Scientist: A surface that mixes exposed aromatic rings with acidic side chains asks a binder to cover greasy patches without stranding charges. That is the problem this DUF1033 family protein poses for a 94-residue minibinder.

Target sequence: MYEVITIRTEYEGWWLFDDLWDYVTELNRFSTLEETEIYYNEQLNKLRKKFKNELVGKYNIHAFYNNCELIYCEDCDDDIQIFHSLIVFKDKQVITMEL

Starting binder: MKKKKKKYSFLSSKISKEAQKLAKKIAKLMWKYKKKNEDDEEYSIEKRFEYFEKLYYKAKEKGSAGKILDLMLIILDINYEYELYELVKKKFRN

Structure prediction before any mutation:
Amino acid sequence: MYEVITIRTEYEGWWLFDDLWDYVTELNRFSTLEETEIYYNEQLNKLRKKFKNELVGKYNIHAFYNNCELIYCEDCDDDIQIFHSLIVFKDKQVITMEL
Amino acid sequence: MKKKKKKYSFLSSKISKEAQKLAKKIAKLMWKYKKKNEDDEEYSIEKRFEYFEKLYYKAKEKGSAGKILDLMLIILDINYEYELYELVKKKFRN
């Protein structure tokens, strides 16, 4: 079973903290890799249209942001960047998607 | 016997929940630090090390120094910061 999620977090998605499922904004599930790749590429295109900035990090996870989407972090005493990251799982394990 | 059911996340198998709290604070601050210094012509290994030193001592004030050091080394490895990795290791691990 494949799952493609988008998470909205105060850090890039490749950190993979335990609570990442609490921050899911979009989720789809597929039984085949082929369906998953089609959806994943569609989501990449959608996010590239919506956000000006894109980073790629560990596990080939893409993180998207707009400079103005900030949130105040009291513990940091500063405004911090909000990221939207696209992550793919196979059988509850993160996998690396190739383009 | 007793088995913790693993979720989809990967990091939990490597560090404790307490360490993850600290890691989140570090993750938030690392991005800001990188952005602040990306255009600095004097951006050097020493200036980057000073920033990590600040994070370490902040964590130490909250009683988390041992776990935060292990986490900092994992973070630096994940981000391919091997020069900083060796400096942090030397400074804070005998």

Colleague: All structures and binding effects here are model predictions, so experiments might disagree. Each mutant is compared with the working design, which changes only when a mutant improves on it.

Scientist: Say whether the binder mutations Lys25Asn+Lys35Glu raise predicted binding.

Colleague: They don't; they lower it. Both lie in helix 1. Lys25's hydrogen bond to the target's Asp75 backbone disappears, and position 35 loses its faint contact with target Tyr65. Removing positive charge may suit this acidic surface poorly.

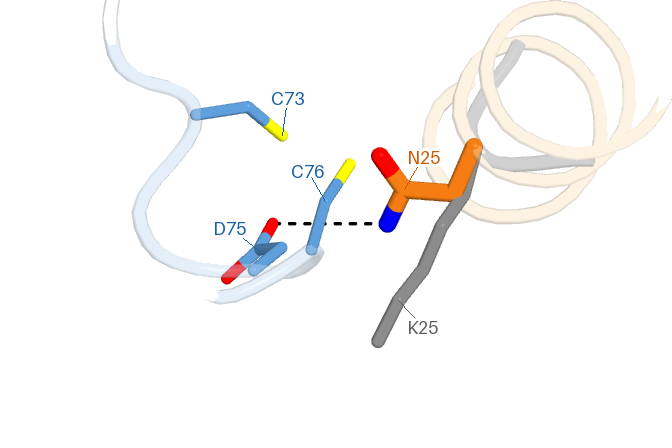
Lys25Asn near target Cys73, Asp75 and Cys76, with the old side chain gray, the new orange and target residues blue. Here and below, any dashes link polar atoms that lie close in one sampled model; the text counts only contacts that most of the models share.

Scientist: Is complex formation favoured or disfavoured by Lys5Trp+Ala27Ile?

Colleague: Neither; predicted binding is about the same. In the N-terminal loop, previously unengaged position 5 now rests against target Lys58. In helix 1, Ile27 keeps alanine's contacts with target Trp15 and Phe17 but loses Tyr11, and the binder shifts.

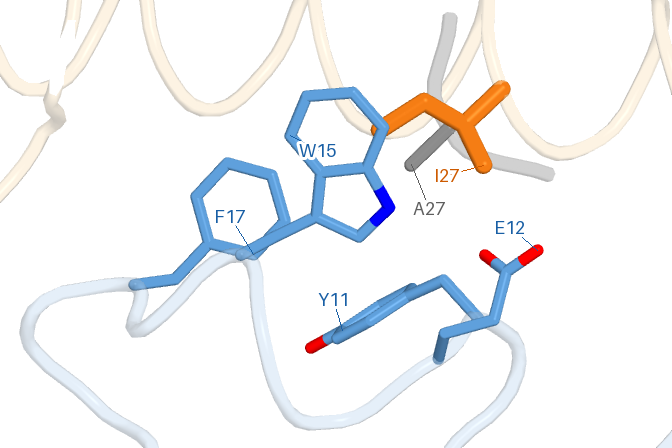
Ala27Ile beside target Tyr11, Glu12, Trp15 and Phe17.

Scientist: Does Lys7Gly+Ala27Pro do anything to binding at all?

Colleague: Yes, it is predicted to weaken it, and no reliable bound arrangement emerges. Loop residue Lys7 only grazed the target. Proline lacks a backbone amide hydrogen, so it may disrupt helix 1 where Ala27 met the target's aromatics.

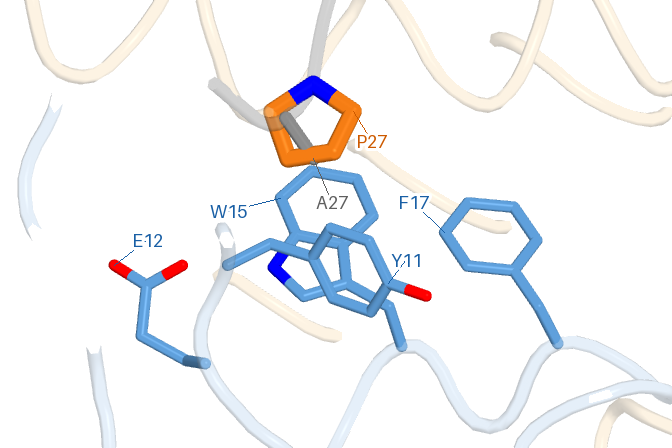
Ala27Pro with target Tyr11, Glu12, Trp15 and Phe17.

Scientist: What is the expected binding outcome of Lys24Arg+Ala27Ile?

Colleague: Probably unchanged binding. In helix 1, Arg24 preserves lysine's salt bridge to target Asp19 and contact with Phe17, and picks up Tyr11, which Ile27 again gives up. Isoleucine seems tolerated, without evident benefit.

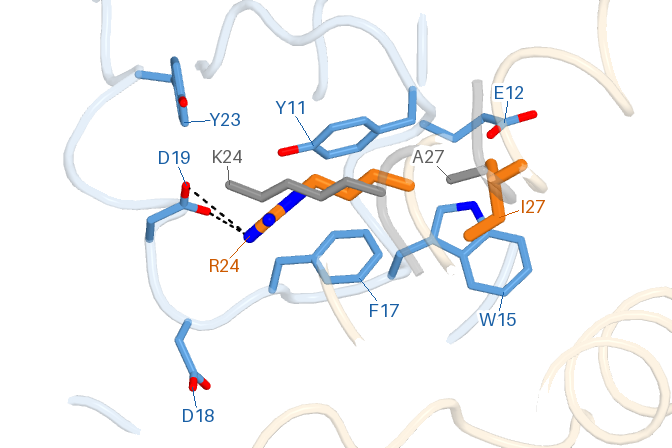
Lys24Arg+Ala27Ile near target Tyr11, Trp15, Phe17 and Asp19.

Scientist: Is Ser9Glu+Lys32His an upgrade?

Colleague: Yes, a large predicted upgrade, and it becomes the working design. Loop position 9 trades hydrogen bonds to target Leu16 and Asp18 for a backbone pairing with Lys92, while neighbouring Phe10 gains target Asp18 and Leu20. In helix 1, His32 hydrogen-bonds to target Asp78, whose salt bridge passes from binder Lys32 to Lys36. Either mutation could be responsible.

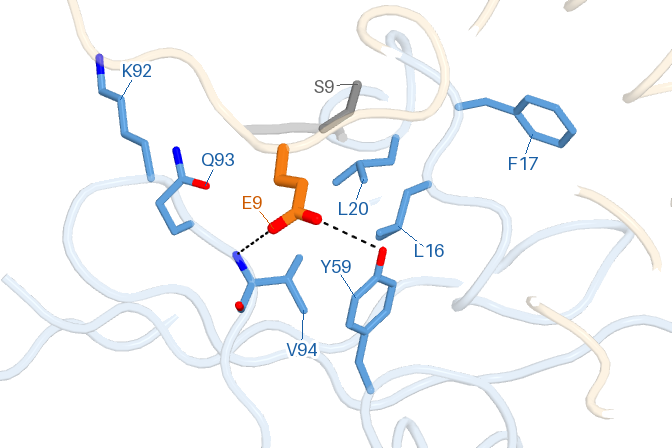
Ser9Glu near target Leu16, Phe17, Tyr59 and Lys92.

Scientist: Say whether Tyr8Ser+Trp31Phe raises predicted binding.

Colleague: It does, and both are carried forward. In helix 1, Phe31 covers the same target residues as tryptophan: Leu55, Tyr65, Gln81 and Phe83. The smaller ring apparently suffices. In the loop, Ser8 abandons tyrosine's contacts with target Glu3, Trp21, Phe89 and Lys92, while Glu9 moves from Lys92 to Tyr59. These contacts don't readily explain the gain.

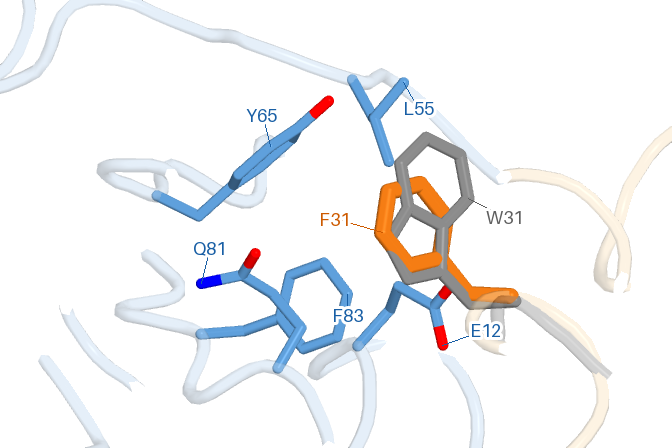
Trp31Phe among target Leu55, Tyr65, Gln81 and Phe83.

Scientist: Is complex formation favoured or disfavoured by Phe10Asn+Lys35Gln?

Colleague: Strongly disfavoured, in the prediction. Phe10 nestled among target Leu16, Phe17, Asp18, Leu20 and Phe89; small, polar asparagine hardly reaches that mostly greasy patch. Binder Leu11 also loses its backbone pairing with Leu16. Position 35 makes only glancing contact before and after.

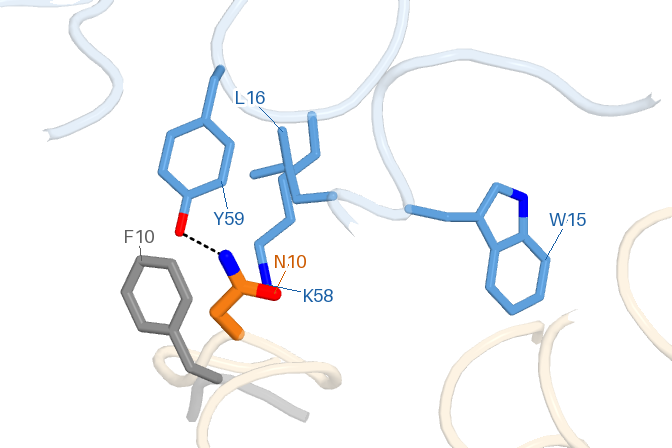
Phe10Asn near target Leu16 and Tyr59, with the old binder overlaid on the new pose.

Scientist: Does Ile15Leu+Met30Ile do anything to binding at all?

Colleague: Yes, the model has it weakening. Loop position 15 stays clear of the target either way. In helix 1, Met30 lay against target Trp15, which Ile30 only brushes, perhaps because a shorter, branched chain lacks methionine's reach.

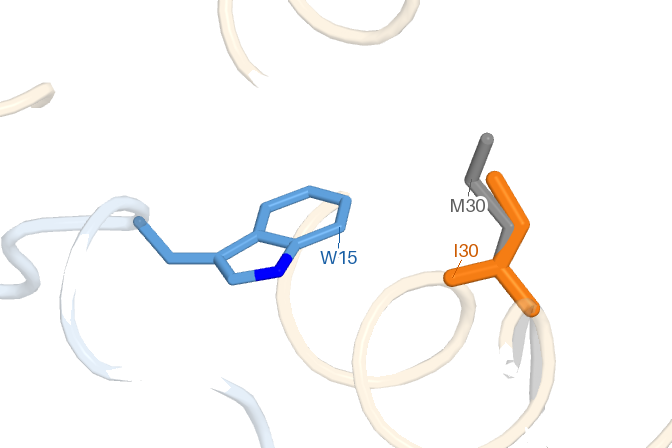
Met30Ile beside target Trp15.

Scientist: What is the expected binding outcome of Ala23Pro+Lys36Ala?

Colleague: Probably much diminished binding, with no trustworthy complex to inspect. Proline may distort helix 1 where Ala23 touched target Phe17, and alanine cannot replace Lys36's salt bridge to target Asp78.

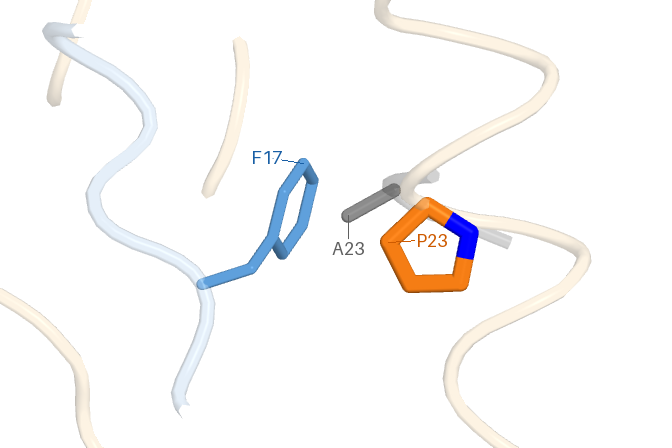
Ala23Pro beside target Phe17.

Scientist: Is Asn79Glu+Tyr80Glu an upgrade?

Colleague: No, a predicted downgrade. Asn79, in helix 3, hydrogen-bonded to target Trp14, and loop residue Tyr80 lay along target Val56, Gly57 and Lys58. Neither glutamate holds a contact, and the binder shifts. Carboxylates are plausibly poor substitutes for that neutral packing.

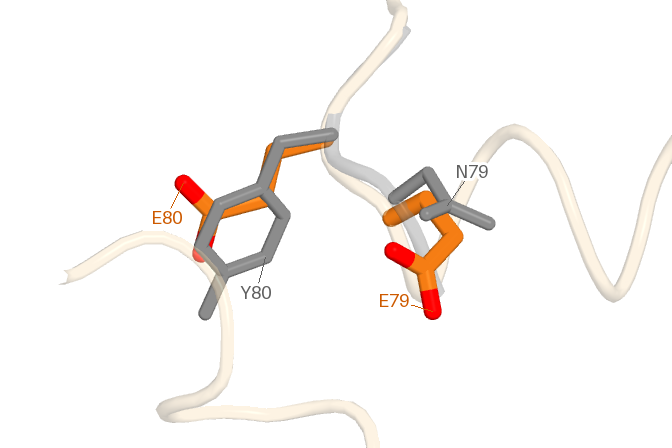
Asn79Glu+Tyr80Glu, with the old binder overlaid on the new pose and no target residue close enough to draw.

Scientist: Say whether Phe10Asn+Leu76Pro raises predicted binding.

Colleague: It doesn't; it lowers it sharply. Asn10 again largely vacates phenylalanine's patch. Pro76 reaches target Trp14 and Lys58, where leucine had no lasting contact, but may strain helix 3, and the binder repositions. Losing the ring is a recurring suspect, though never tested alone.

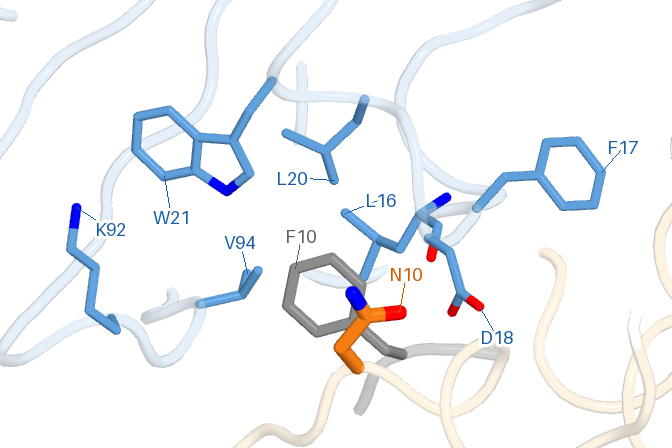
Phe10Asn near target Leu16, Phe17, Asp18 and Leu20.

Scientist: Is complex formation favoured or disfavoured by Met30Ile+Lys35Gln?

Colleague: Heavily disfavoured, by the model's estimate. Ile30 lets go of target Trp15, and Gln35 loses lysine's light touch on target Tyr65 and Asn67. The distant binder Phe10 also loses packing, so the damage may spread beyond helix 1.

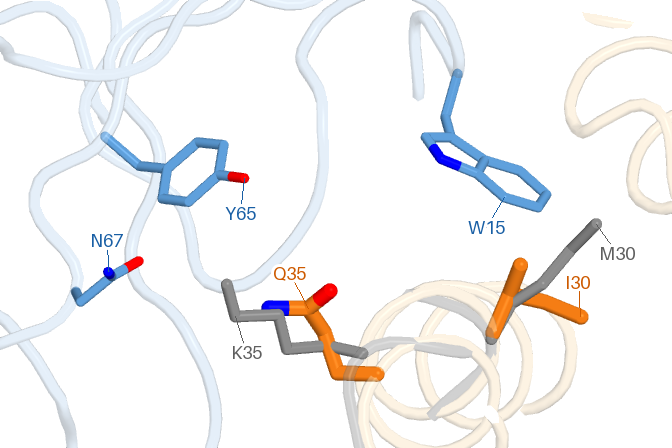
Met30Ile+Lys35Gln with target Trp15, Tyr65 and Asn67.

Scientist: Does Glu9Arg+Ala23Leu do anything to binding at all?

Colleague: Yes, it greatly weakens predicted binding. Arg9 drops glutamate's contact with target Tyr59, while Leu23 still meets target Phe17. Binder Phe10 slips off Phe17, Asp18 and Leu20. Charge reversal or extra bulk could each unsettle the loop.

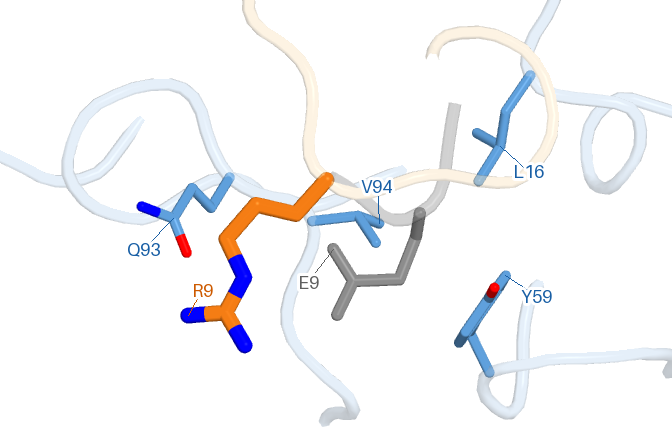
Glu9Arg near target Leu16, Tyr59, Gln93 and Val94.

Scientist: What is the expected binding outcome of Lys14Gln+Gln20Asn?

Colleague: Probably far weaker binding. Loop residue Lys14 hydrogen-bonded to target Tyr59, and the shorter glutamine doesn't. Position 20, in helix 1, skims target Phe17 either way. Binder Asp77 and Ile78 also lose contacts with target Lys58, suggesting that Lys14 may help steady this region.

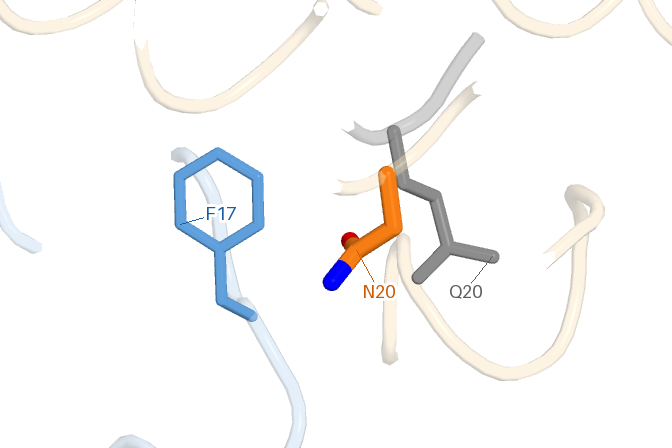
Gln20Asn beside target Phe17.

Scientist: Is Glu9Asp+Ile75Ser an upgrade?

Colleague: Yes, a predicted upgrade, and the new working design. Asp9 keeps the negative charge and the contact with target Tyr59. In helix 3, Ser75 touches target Trp15, as isoleucine did. Smaller side chains may fit more easily, but the contacts leave the gain unexplained.

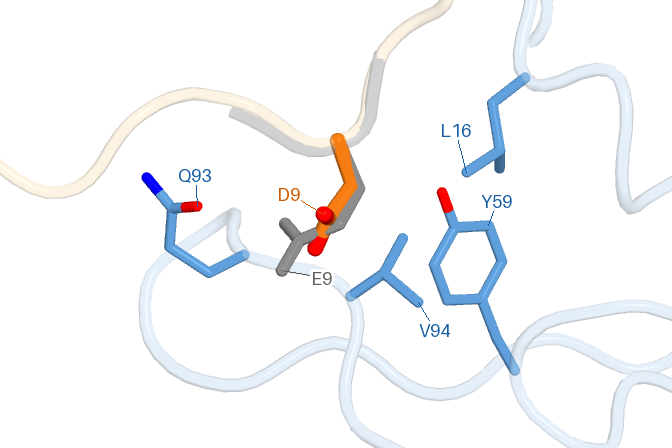
Glu9Asp near target Leu16, Tyr59, Gln93 and Val94.

Scientist: Say whether Asp9Glu+Ile74Tyr raises predicted binding.

Colleague: It doesn't; it lowers it greatly. Glu9 now only grazes target Tyr59. In helix 3, Tyr74 scarcely reaches target Trp15, where isoleucine made no stable contact. Binder Phe10 loses target Phe17 and Asp18, and Lys14 loses its hydrogen bond. Glutamate served in earlier working designs, which casts suspicion on the tyrosine.

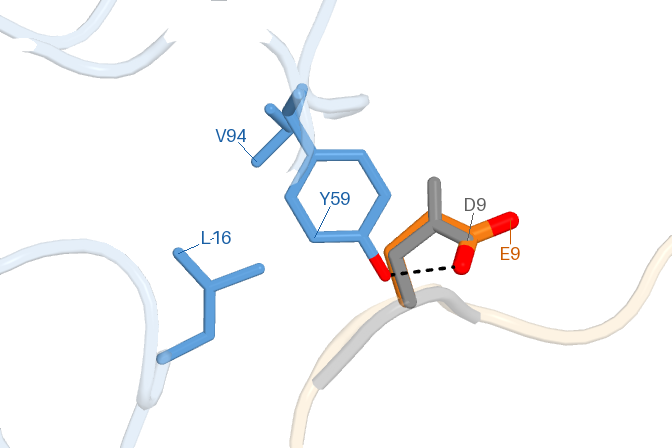
Asp9Glu near target Leu16, Tyr59 and Val94.

Scientist: Is complex formation favoured or disfavoured by Lys25Val+Ile74Tyr?

Colleague: Strongly disfavoured, as modelled. Val25 sits against target Asp75, which lysine only brushed, but offers it no countercharge. Tyr74 again hardly engages, and the same Phe10 and Lys14 contacts vanish. The repetition suggests that its bulk disturbs the binder's fit.

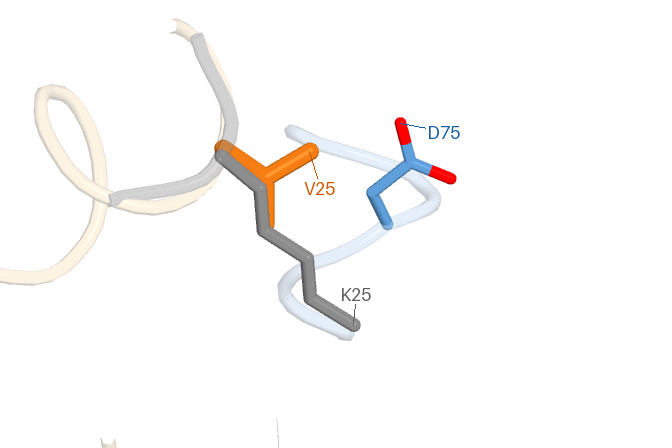
Lys25Val beside target Asp75.

Scientist: Which design comes out best overall?

Colleague: The one carrying Tyr8Ser+Ser9Asp+Trp31Phe+Lys32His+Ile75Ser. It is predicted to bind far better than the start, with a confidently modelled interface.

Final binder: MKKKKKKSDFLSSKISKEAQKLAKKIAKLMFHYKKKNEDDEEYSIEKRFEYFEKLYYKAKEKGSAGKILDLMLISLDINYEYELYELVKKKFRN

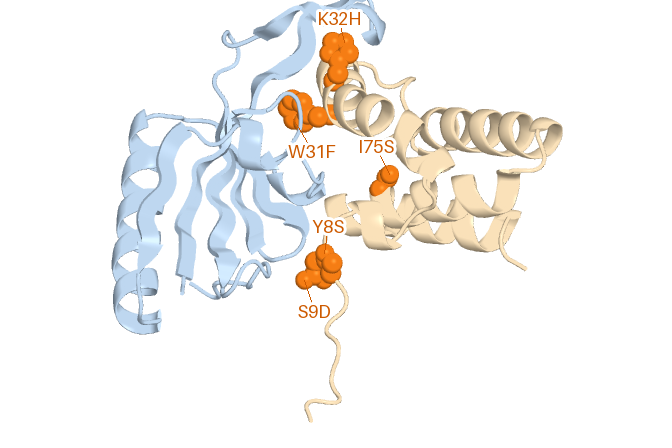
The final complex, with the target pale blue, the binder pale orange and side chains that differ from the start as orange spheres.

Scientist: So what does this target want from a binder?

Colleague: The predictions favour nonpolar cover for its greasy patches, though paired mutations blur individual credit. That means binder Phe10 against target Leu16, Phe17, Leu20 and Phe89, Phe31 against Leu55, Tyr65 and Phe83, and flexible Met30 on Trp15. Alanines at binder positions 23 and 27 fit against target Phe17.

Around these, they favour complementary charges: binder Lys24 to target Asp19, Lys28 to Glu10, Lys36 to Asp78 and Asp77 to Lys58. Hydrogen bonds run from binder Lys14 to target Tyr59, His32 to Asp78, and Lys35 to Asn67 and Gln81. Binder Ile78, Asn79 and Tyr80 cover target Trp14, Gly57 and Lys58, with a short acid at position 9 and serine at 75 completing the fit.

The predictions argue against prolines in the helices, asparagine at 10, isoleucine at 30, tyrosine at 74, glutamates at 79 and 80, and giving up the lysines at 14 and 35.